The target is the 3-hydroxyacyl-[acyl-carrier-protein] dehydratase FabZ from Caulobacter vibrioides.

Target sequence: MGDNAEQAVQTDIDIAEILARIPHRYPFLLVDRAEDYNPHQSIVGIKCVTINEPFFQGHFPGNPVMPGVLIIEALAQTGAVLMSKSLEVDTEGKTIFFMSVDNARFRNPVRPGDVIRMEVEVLRARSSIFKFKGVAKVGDKVAAEAEFAAMVVETGPKA

Starting minibinder sequence: SPEEDFEKAMKFFYDELEKNQNMYKESTDKKKKAGIKRFINFLKRFMQFLYERMDIEMKALNQ

In silico complex, binder last:
């Protein structure tokens, strides 16, 4: 007897797959793994924030706080993983351009020891342009949120 | 154009860079200044990485 109410879709994405899907590397890769992948719709990226992050050198002395712009970048990288997997492309087959950030809100600080859940969903997809809503959470608290747009461009013959 | 759209997105990072450069100039605490400088340098390296990715991706698009 099958428990067919569960989805058959692979929803967990480990670091090996993330490295295969987006080109970001140390010290600029800000997604450790992902879960709750829903093709073309949504994903949750995960970042474990540690004291050893290079951006804590000076942000701020005696009071380490993850820069808000890097939380937004982590949301964007999470969106890139969603799109790479949904469109079944590797990093050589498509490129993703970060086009805009709108309605950015920074509500609670993120500190060493925090685990960020980057909830990213597609709001609109038209041709090669995608608009996302991203919400970064630590536990029940929203750390940051924004809407952002990206263009997915395929490598291929010129028109 | 992709270049114009990329520069618009980069404004988010340029604004953060300017904020921290101003904090650097206004700080009189030697230890705090040194720390802010390290973050400024990290942010510049990150922005340079984003520009390099843009250049690689544009070249791939043309193949």
């Amino acid at each position: 007897m099958g428990d067919n109410a569960e989805q058959a879709v692979q929803t967990d994405i480990d670091i090996a797959e993330i490295l295969a899907r987006i080109p970001h590397r140390y010290p600029f890769l800000l997604v450790d793994r992902a879960e709750d992948y829903n093709p073309h719709q949504s994903i949750v990226g995960i970042k474990c924030v540690t004291i050893n992050e290079p951006f804590f050198q000076g942000h701020f002395p005696g009071n380490p706080v993850m820069p808000g712009v890097l939380i937004i970048e982590a949301l964007a990288q999470t969106g890139a993983v969603l799109m790479s997997k949904s469109l079944e492309v590797d990093t050589e087959g498509k490129t993703i351009f970060f086009m805009s950030v709108d309605n950015a809100r920074f509500r609670n600080p993120v500190r060493p020891g925090d685990v960020i859940r980057m909830e990213v969903e597609v709001l609109r997809a038209r041709s090669s342009i995608f608009k996302f809503k991203g919400v970064a959470k630590v536990g029940d608290k929203v750390a940051a949120e924004a809407e952002f747009a990206a263009m997915v461009v395929e490598t291929g013959p010129k028109a | 154009s992709p270049e114009e759209d990329f520069e618009k997105a980069m404004k988010f990072f340029y604004d953060e860079l300017e904020k921290n450069q101003n904090m650097y100039k206004e700080s009189t605490d030697k230890k705090k200044k040194a720390g802010i400088k390290r973050f400024i340098n990290f942010l510049k390296r990150f922005m340079q990485f984003l520009y390099e990715r843009m250049d690689i991706e544009m070249k791939a698009l043309n193949q």

Every statement about binding rests on a prediction of the interface, so structures and outcomes alike are computed rather than measured.

The first design makes the binder substitutions F39I and Q63D, and computed binding goes down. In the starting design, F39 on helix 2 lies against target F55, H59 and P67, with a backbone hydrogen bond to Q57, while the binder's terminal Q63 only grazes the target. The variant cannot be placed reliably. Losing the ring is the likelier cause, although the pair does not isolate it.

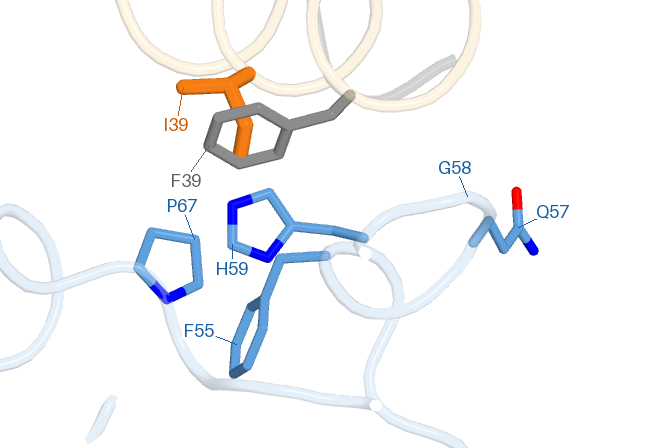
F39I is shown with the old side chain in gray, the new one in orange, and target F55, Q57, G58, H59 and P67 in blue. Dashes in these pictures mark polar contacts in a single prediction; the description keeps to bonds found in a majority of the models.

With E57F, computed binding goes up sharply. The helix 2 glutamate touches target T95 and F97, whereas phenylalanine meets F97, M151 and V153, a nonpolar patch that probably suits a ring better than a charge. Elsewhere, binder F6, K32 and F39 gain contact with target F97, P61 and G58, respectively. This design replaces the start as the incumbent.

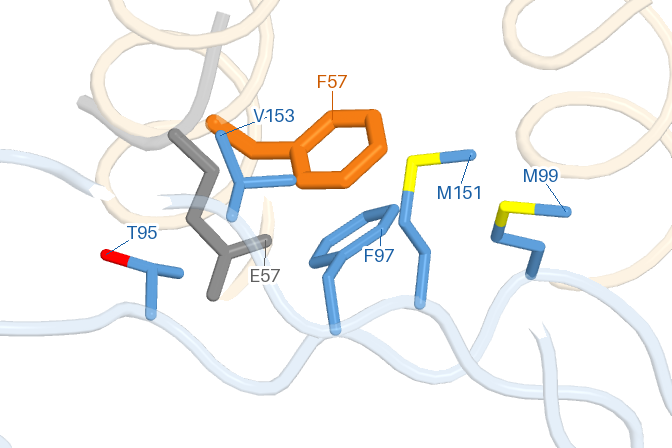
E57F is shown near target T95, F97, M151 and V153, with the old binder laid onto the new pose.

F39V sends computed binding far down. The incumbent's ring rests against target F55, G58, H59 and P67, and with valine no dependable pose emerges. A short, branched side chain presumably cannot span this surface.

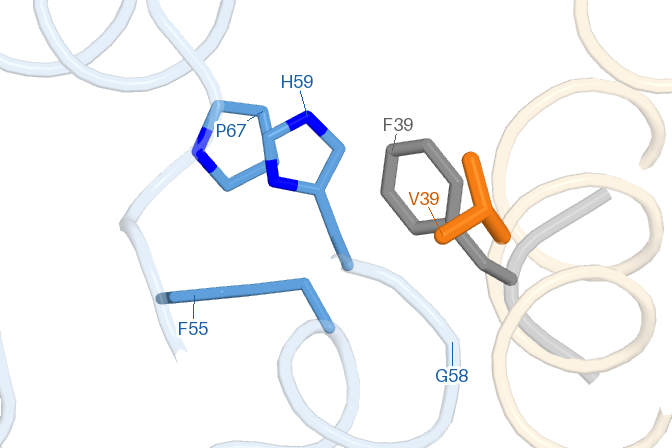
F39V is shown beside target F55, G58, H59 and P67, with the variant laid onto the earlier design's pose.

Combining D5F with R53Y also lowers computed binding greatly. On helix 1, position 5 keeps target M99 and adds M151; on helix 2, position 53 stays against target P23. Contacts shift near the binder's C-terminus, but none of this clearly explains the drop or assigns it to either substitution.

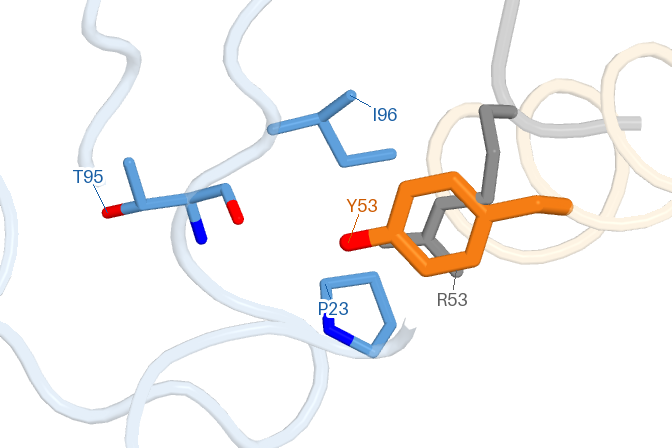
R53Y appears with target P23, T95 and I96.

Computed binding goes down with D5T and R53S. Threonine retains the aspartate's contact with target M99, but serine loses target P23 and only brushes F97. The shorter reach at binder position 53 is a plausible cause.

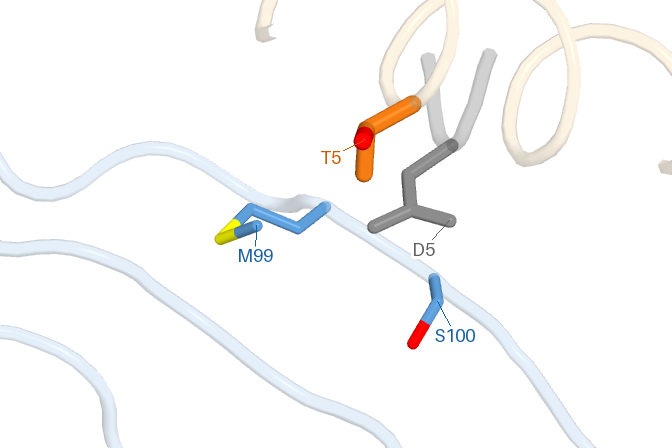
D5T is drawn beside target M99 and S100.

The next design carries F42Y, and computed binding goes up. This helix 2 ring remains among target P27, F28, P54, F55 and L70, and now forms a hydrogen bond to the backbone of P27. Binder F13 also gains target L70. The hydroxyl seems to add a polar anchor without sacrificing nonpolar contact, and Y42 joins F57 in the incumbent.

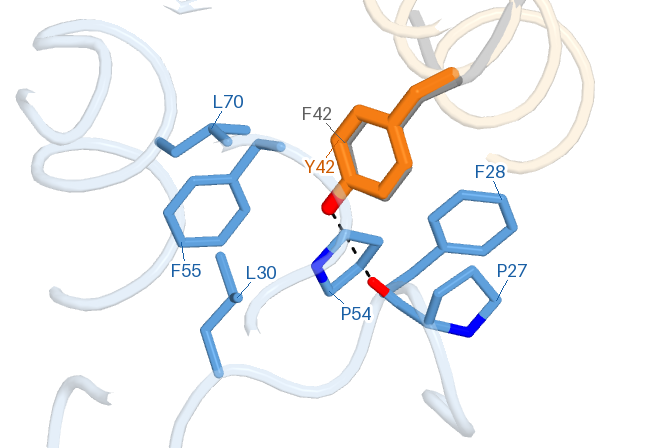
F42Y is shown among target P27, F28, P54, F55 and L70.

Y42N brings computed binding down steeply. The tyrosine's ring contacts and hydrogen bond give way to a binder with no reliable placement. Asparagine can also form hydrogen bonds, but it probably lacks the length and nonpolar surface that this site favors.

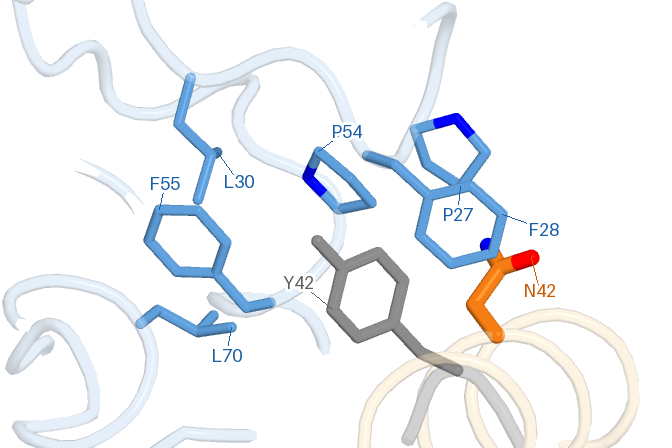
Target P27, F28, P54, F55 and L70 are drawn around Y42N.

After F6I, computed binding falls a long way. Phenylalanine on helix 1 leans against target F97, whereas isoleucine shows only a backbone hydrogen bond with target M99. Binder F12 gains target I72, but binder F13 loses target L70, and binder E16 loses its hydrogen bond to target H59. The ring may therefore help seat the whole helix.

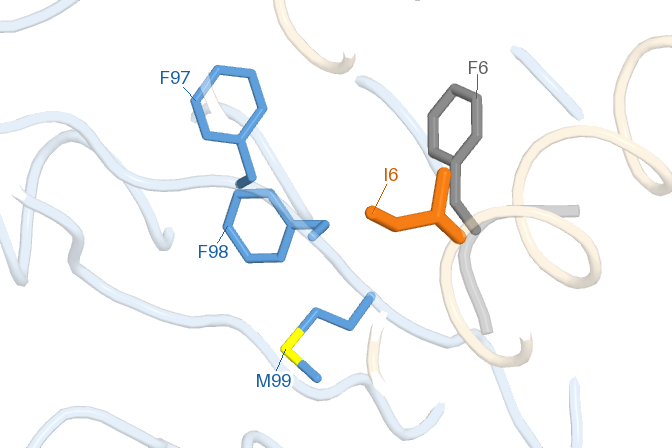
F6I appears alongside target F97, F98 and M99.

R53V takes computed binding down. Arginine reaches target P23, while valine makes no lasting contact with the target. As with the earlier serine, the side chain appears too short to cross the gap.

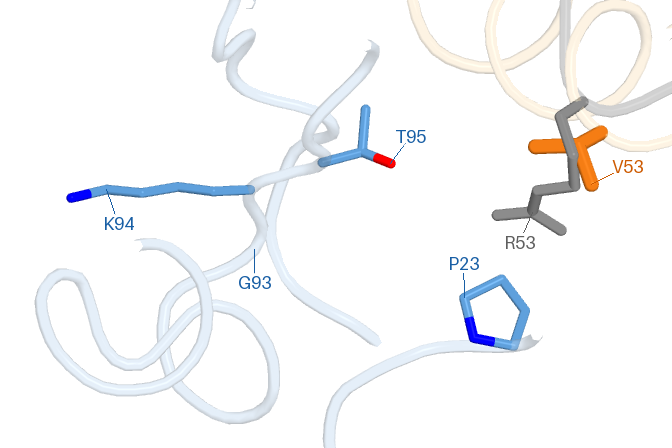
R53V is shown with target P23, G93, K94 and T95.

Computed binding goes down markedly with Y42T. Threonine keeps target F55 but gives up P27, F28, P54 and L70, along with the hydrogen bond, and binder F13 also parts from target L70. The small side chain probably leaves much of the tyrosine's pocket empty.

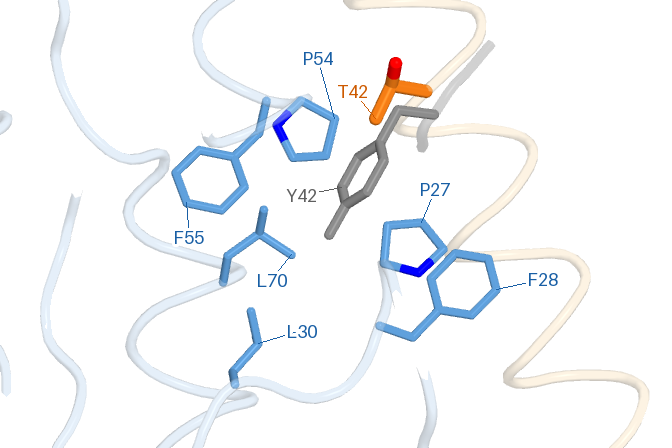
Y42T is drawn among target P27, F28, P54, F55 and L70.

Pairing F39I with F57L produces a large fall in computed binding. The design removes one ring from target F55, G58, H59 and P67 and another from target T95, F97, M151 and V153, and its pose is uncertain. Either loss could contribute, though the result agrees with the earlier aliphatic substitutions at binder position 39.

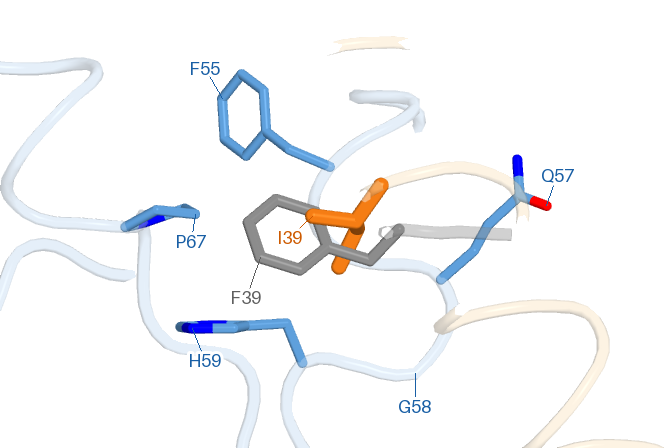
F39I appears with target F55, Q57, G58, H59 and P67.

K32I leaves computed binding about where it was. Lysine and isoleucine both touch target P61 from helix 2, suggesting that the contact relies on side-chain carbons rather than charge. The incumbent keeps K32.

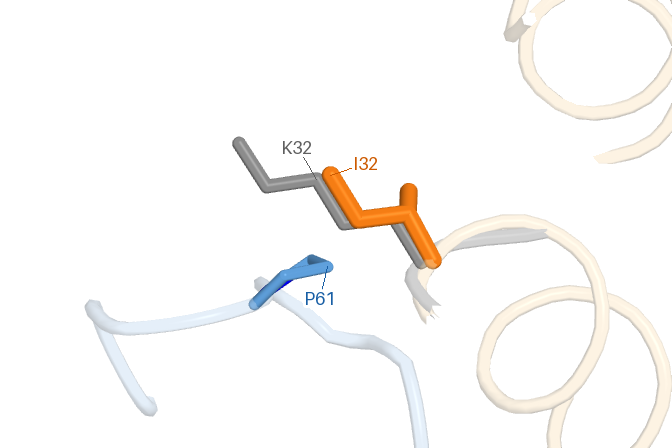
K32I is shown next to target P61.

With F6Y, computed binding goes down. The ring still meets target F97, and binder R38 gains a hydrogen bond to target Q57, but the bond between binder E16 and target H59 disappears, as it does with F6I. Unlike the hydroxyl of binder Y42, this one has no evident partner and may disturb the seating of helix 1.

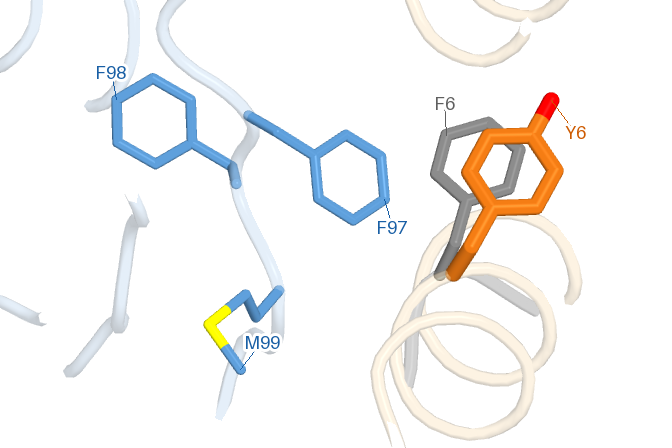
Target F97, F98 and M99 are drawn beside F6Y.

G35Q and F49M together make little difference to computed binding. On helix 2, glycine scarcely reaches target Q57 and G58, whereas glutamine contacts P61. Methionine keeps the phenylalanine's contact with target F28 but loses H24, and binder F13 loses target L70. The effects may be small or may cancel, and neither substitution is retained.

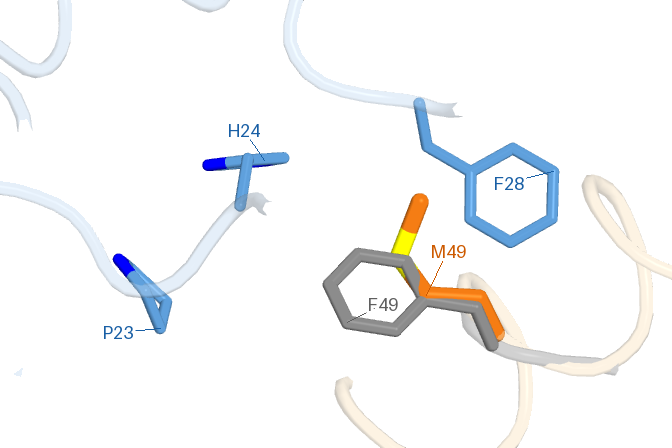
F49M is shown with target P23, H24 and F28.

Computed binding holds roughly steady with D5N and R38K. Binder position 5 still touches target M99, and position 38 on helix 2 still touches target Q57. These conservative exchanges seem to preserve what the contacts need, and the incumbent stands.

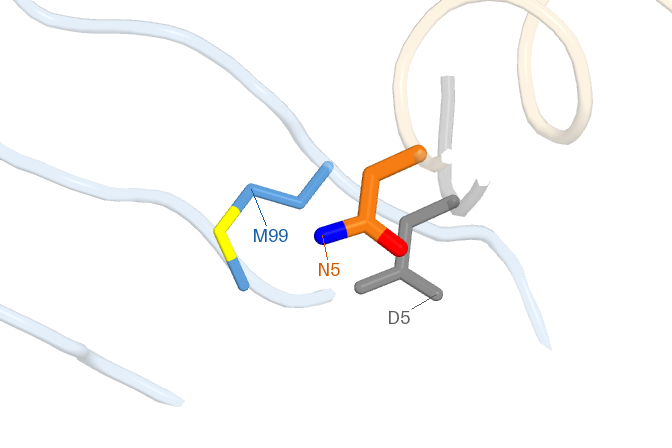
D5N appears beside target M99.

When F12M accompanies F39Y, computed binding goes up. On helix 1, methionine keeps target V69 and V101 and trades A104 for I72, while tyrosine preserves the ring's contacts with target F55, G58, H59 and P67. Flexible methionine may fit its aliphatic patch better, but neither substitution can be credited alone. Both enter the incumbent.

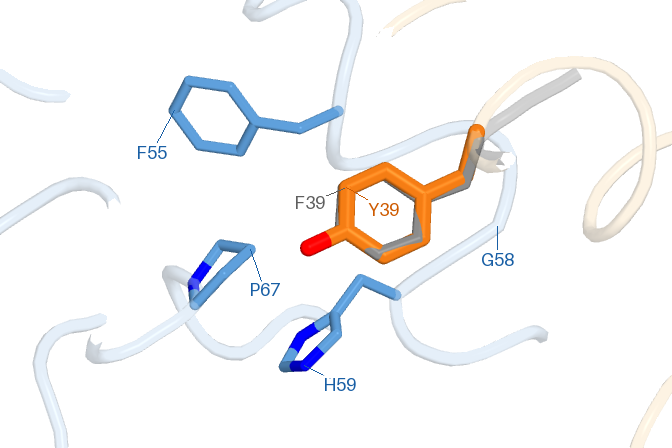
F39Y is drawn with target F55, G58, H59 and P67.

D5Q leaves computed binding essentially unchanged. Glutamine lies against target M99 just as aspartate does, so the negative charge appears dispensable. The incumbent retains D5.

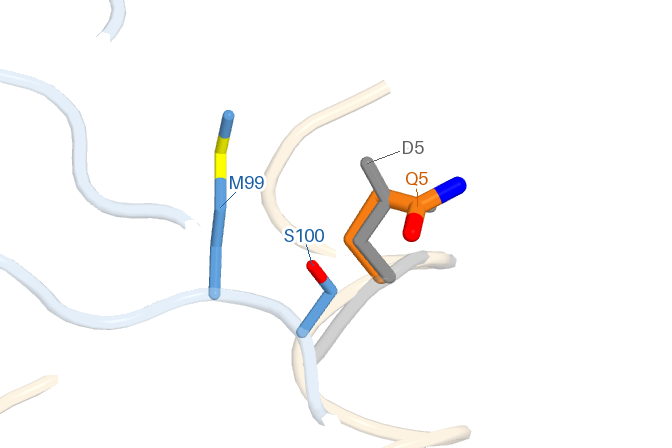
D5Q is shown near target M99 and S100.

A design with K32V and Y42V sends computed binding sharply down. Binder V32 still touches target P61, but V42 keeps only target P54 and F55 and loses the hydrogen bond. New contacts from binder Y39, R45 and F46 do not compensate. Given the tolerance of K32I and the cost of Y42T, the missing ring is probably responsible.

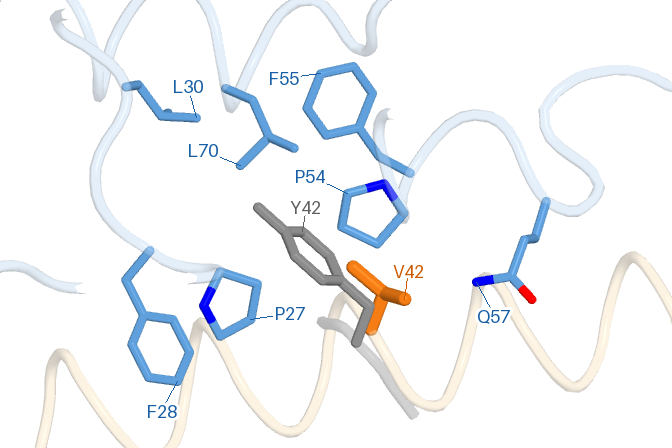
Y42V appears among target P27, F28, P54, F55 and L70.

Y42F combined with F57L moves computed binding down. Binder F42 keeps the ring contacts but cannot hydrogen bond to target P27, and binder L57 holds target F97 and V153 without M151. Elsewhere, binder R38, R53 and I56 gain contacts, while M12 and F46 each lose some. Removing the hydroxyl probably undoes its earlier benefit, and the leucine's share is unresolved.

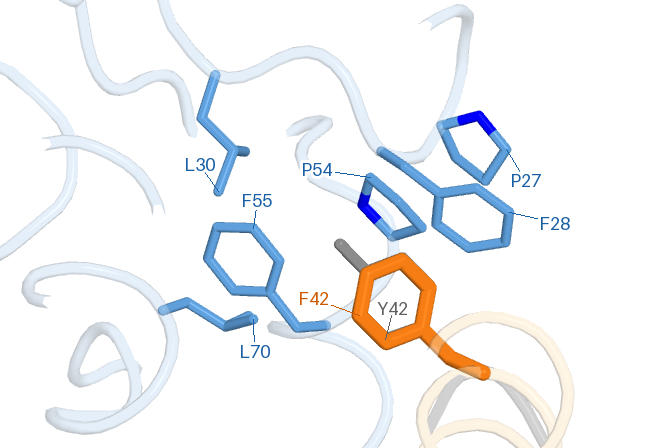
Y42F is shown with target P27, F28, P54, F55 and L70.

The best design overall carries F12M, F39Y, F42Y and E57F. Its computed binding is far above that of the start, and its interface is predicted with confidence.

Final sequence: SPEEDFEKAMKMFYDELEKNQNMYKESTDKKKKAGIKRYINYLKRFMQFLYERMDIFMKALNQ

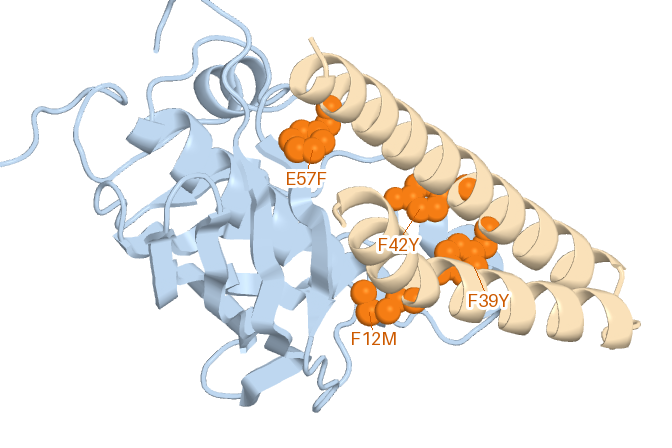
The whole final complex is shown with the target in pale blue, the binder in pale orange, and the side chains that differ from the start as orange spheres.

Against FabZ, the predictions favor aromatic side chains at binder positions 6, 39, 42 and 57. Position 42 does best with tyrosine, which covers target F28, P54, F55 and L70 while bonding to the backbone of P27. Position 39 accepts phenylalanine or tyrosine against target F55, H59 and P67, the tyrosine being favored together with binder M12 against target V69, I72 and V101. Phenylalanine is preferred at binder positions 6 and 57, both beside target F97, and the long arginine at position 53, beside target P23.

Binder position 5 tolerates neutral amides, and position 32 accepts isoleucine as readily as lysine. The predictions argue against small or branched replacements for the rings at 39 and 42, isoleucine or tyrosine at 6, a short side chain at 53, and a glutamate at 57 next to the nonpolar patch of target F97, M151 and V153.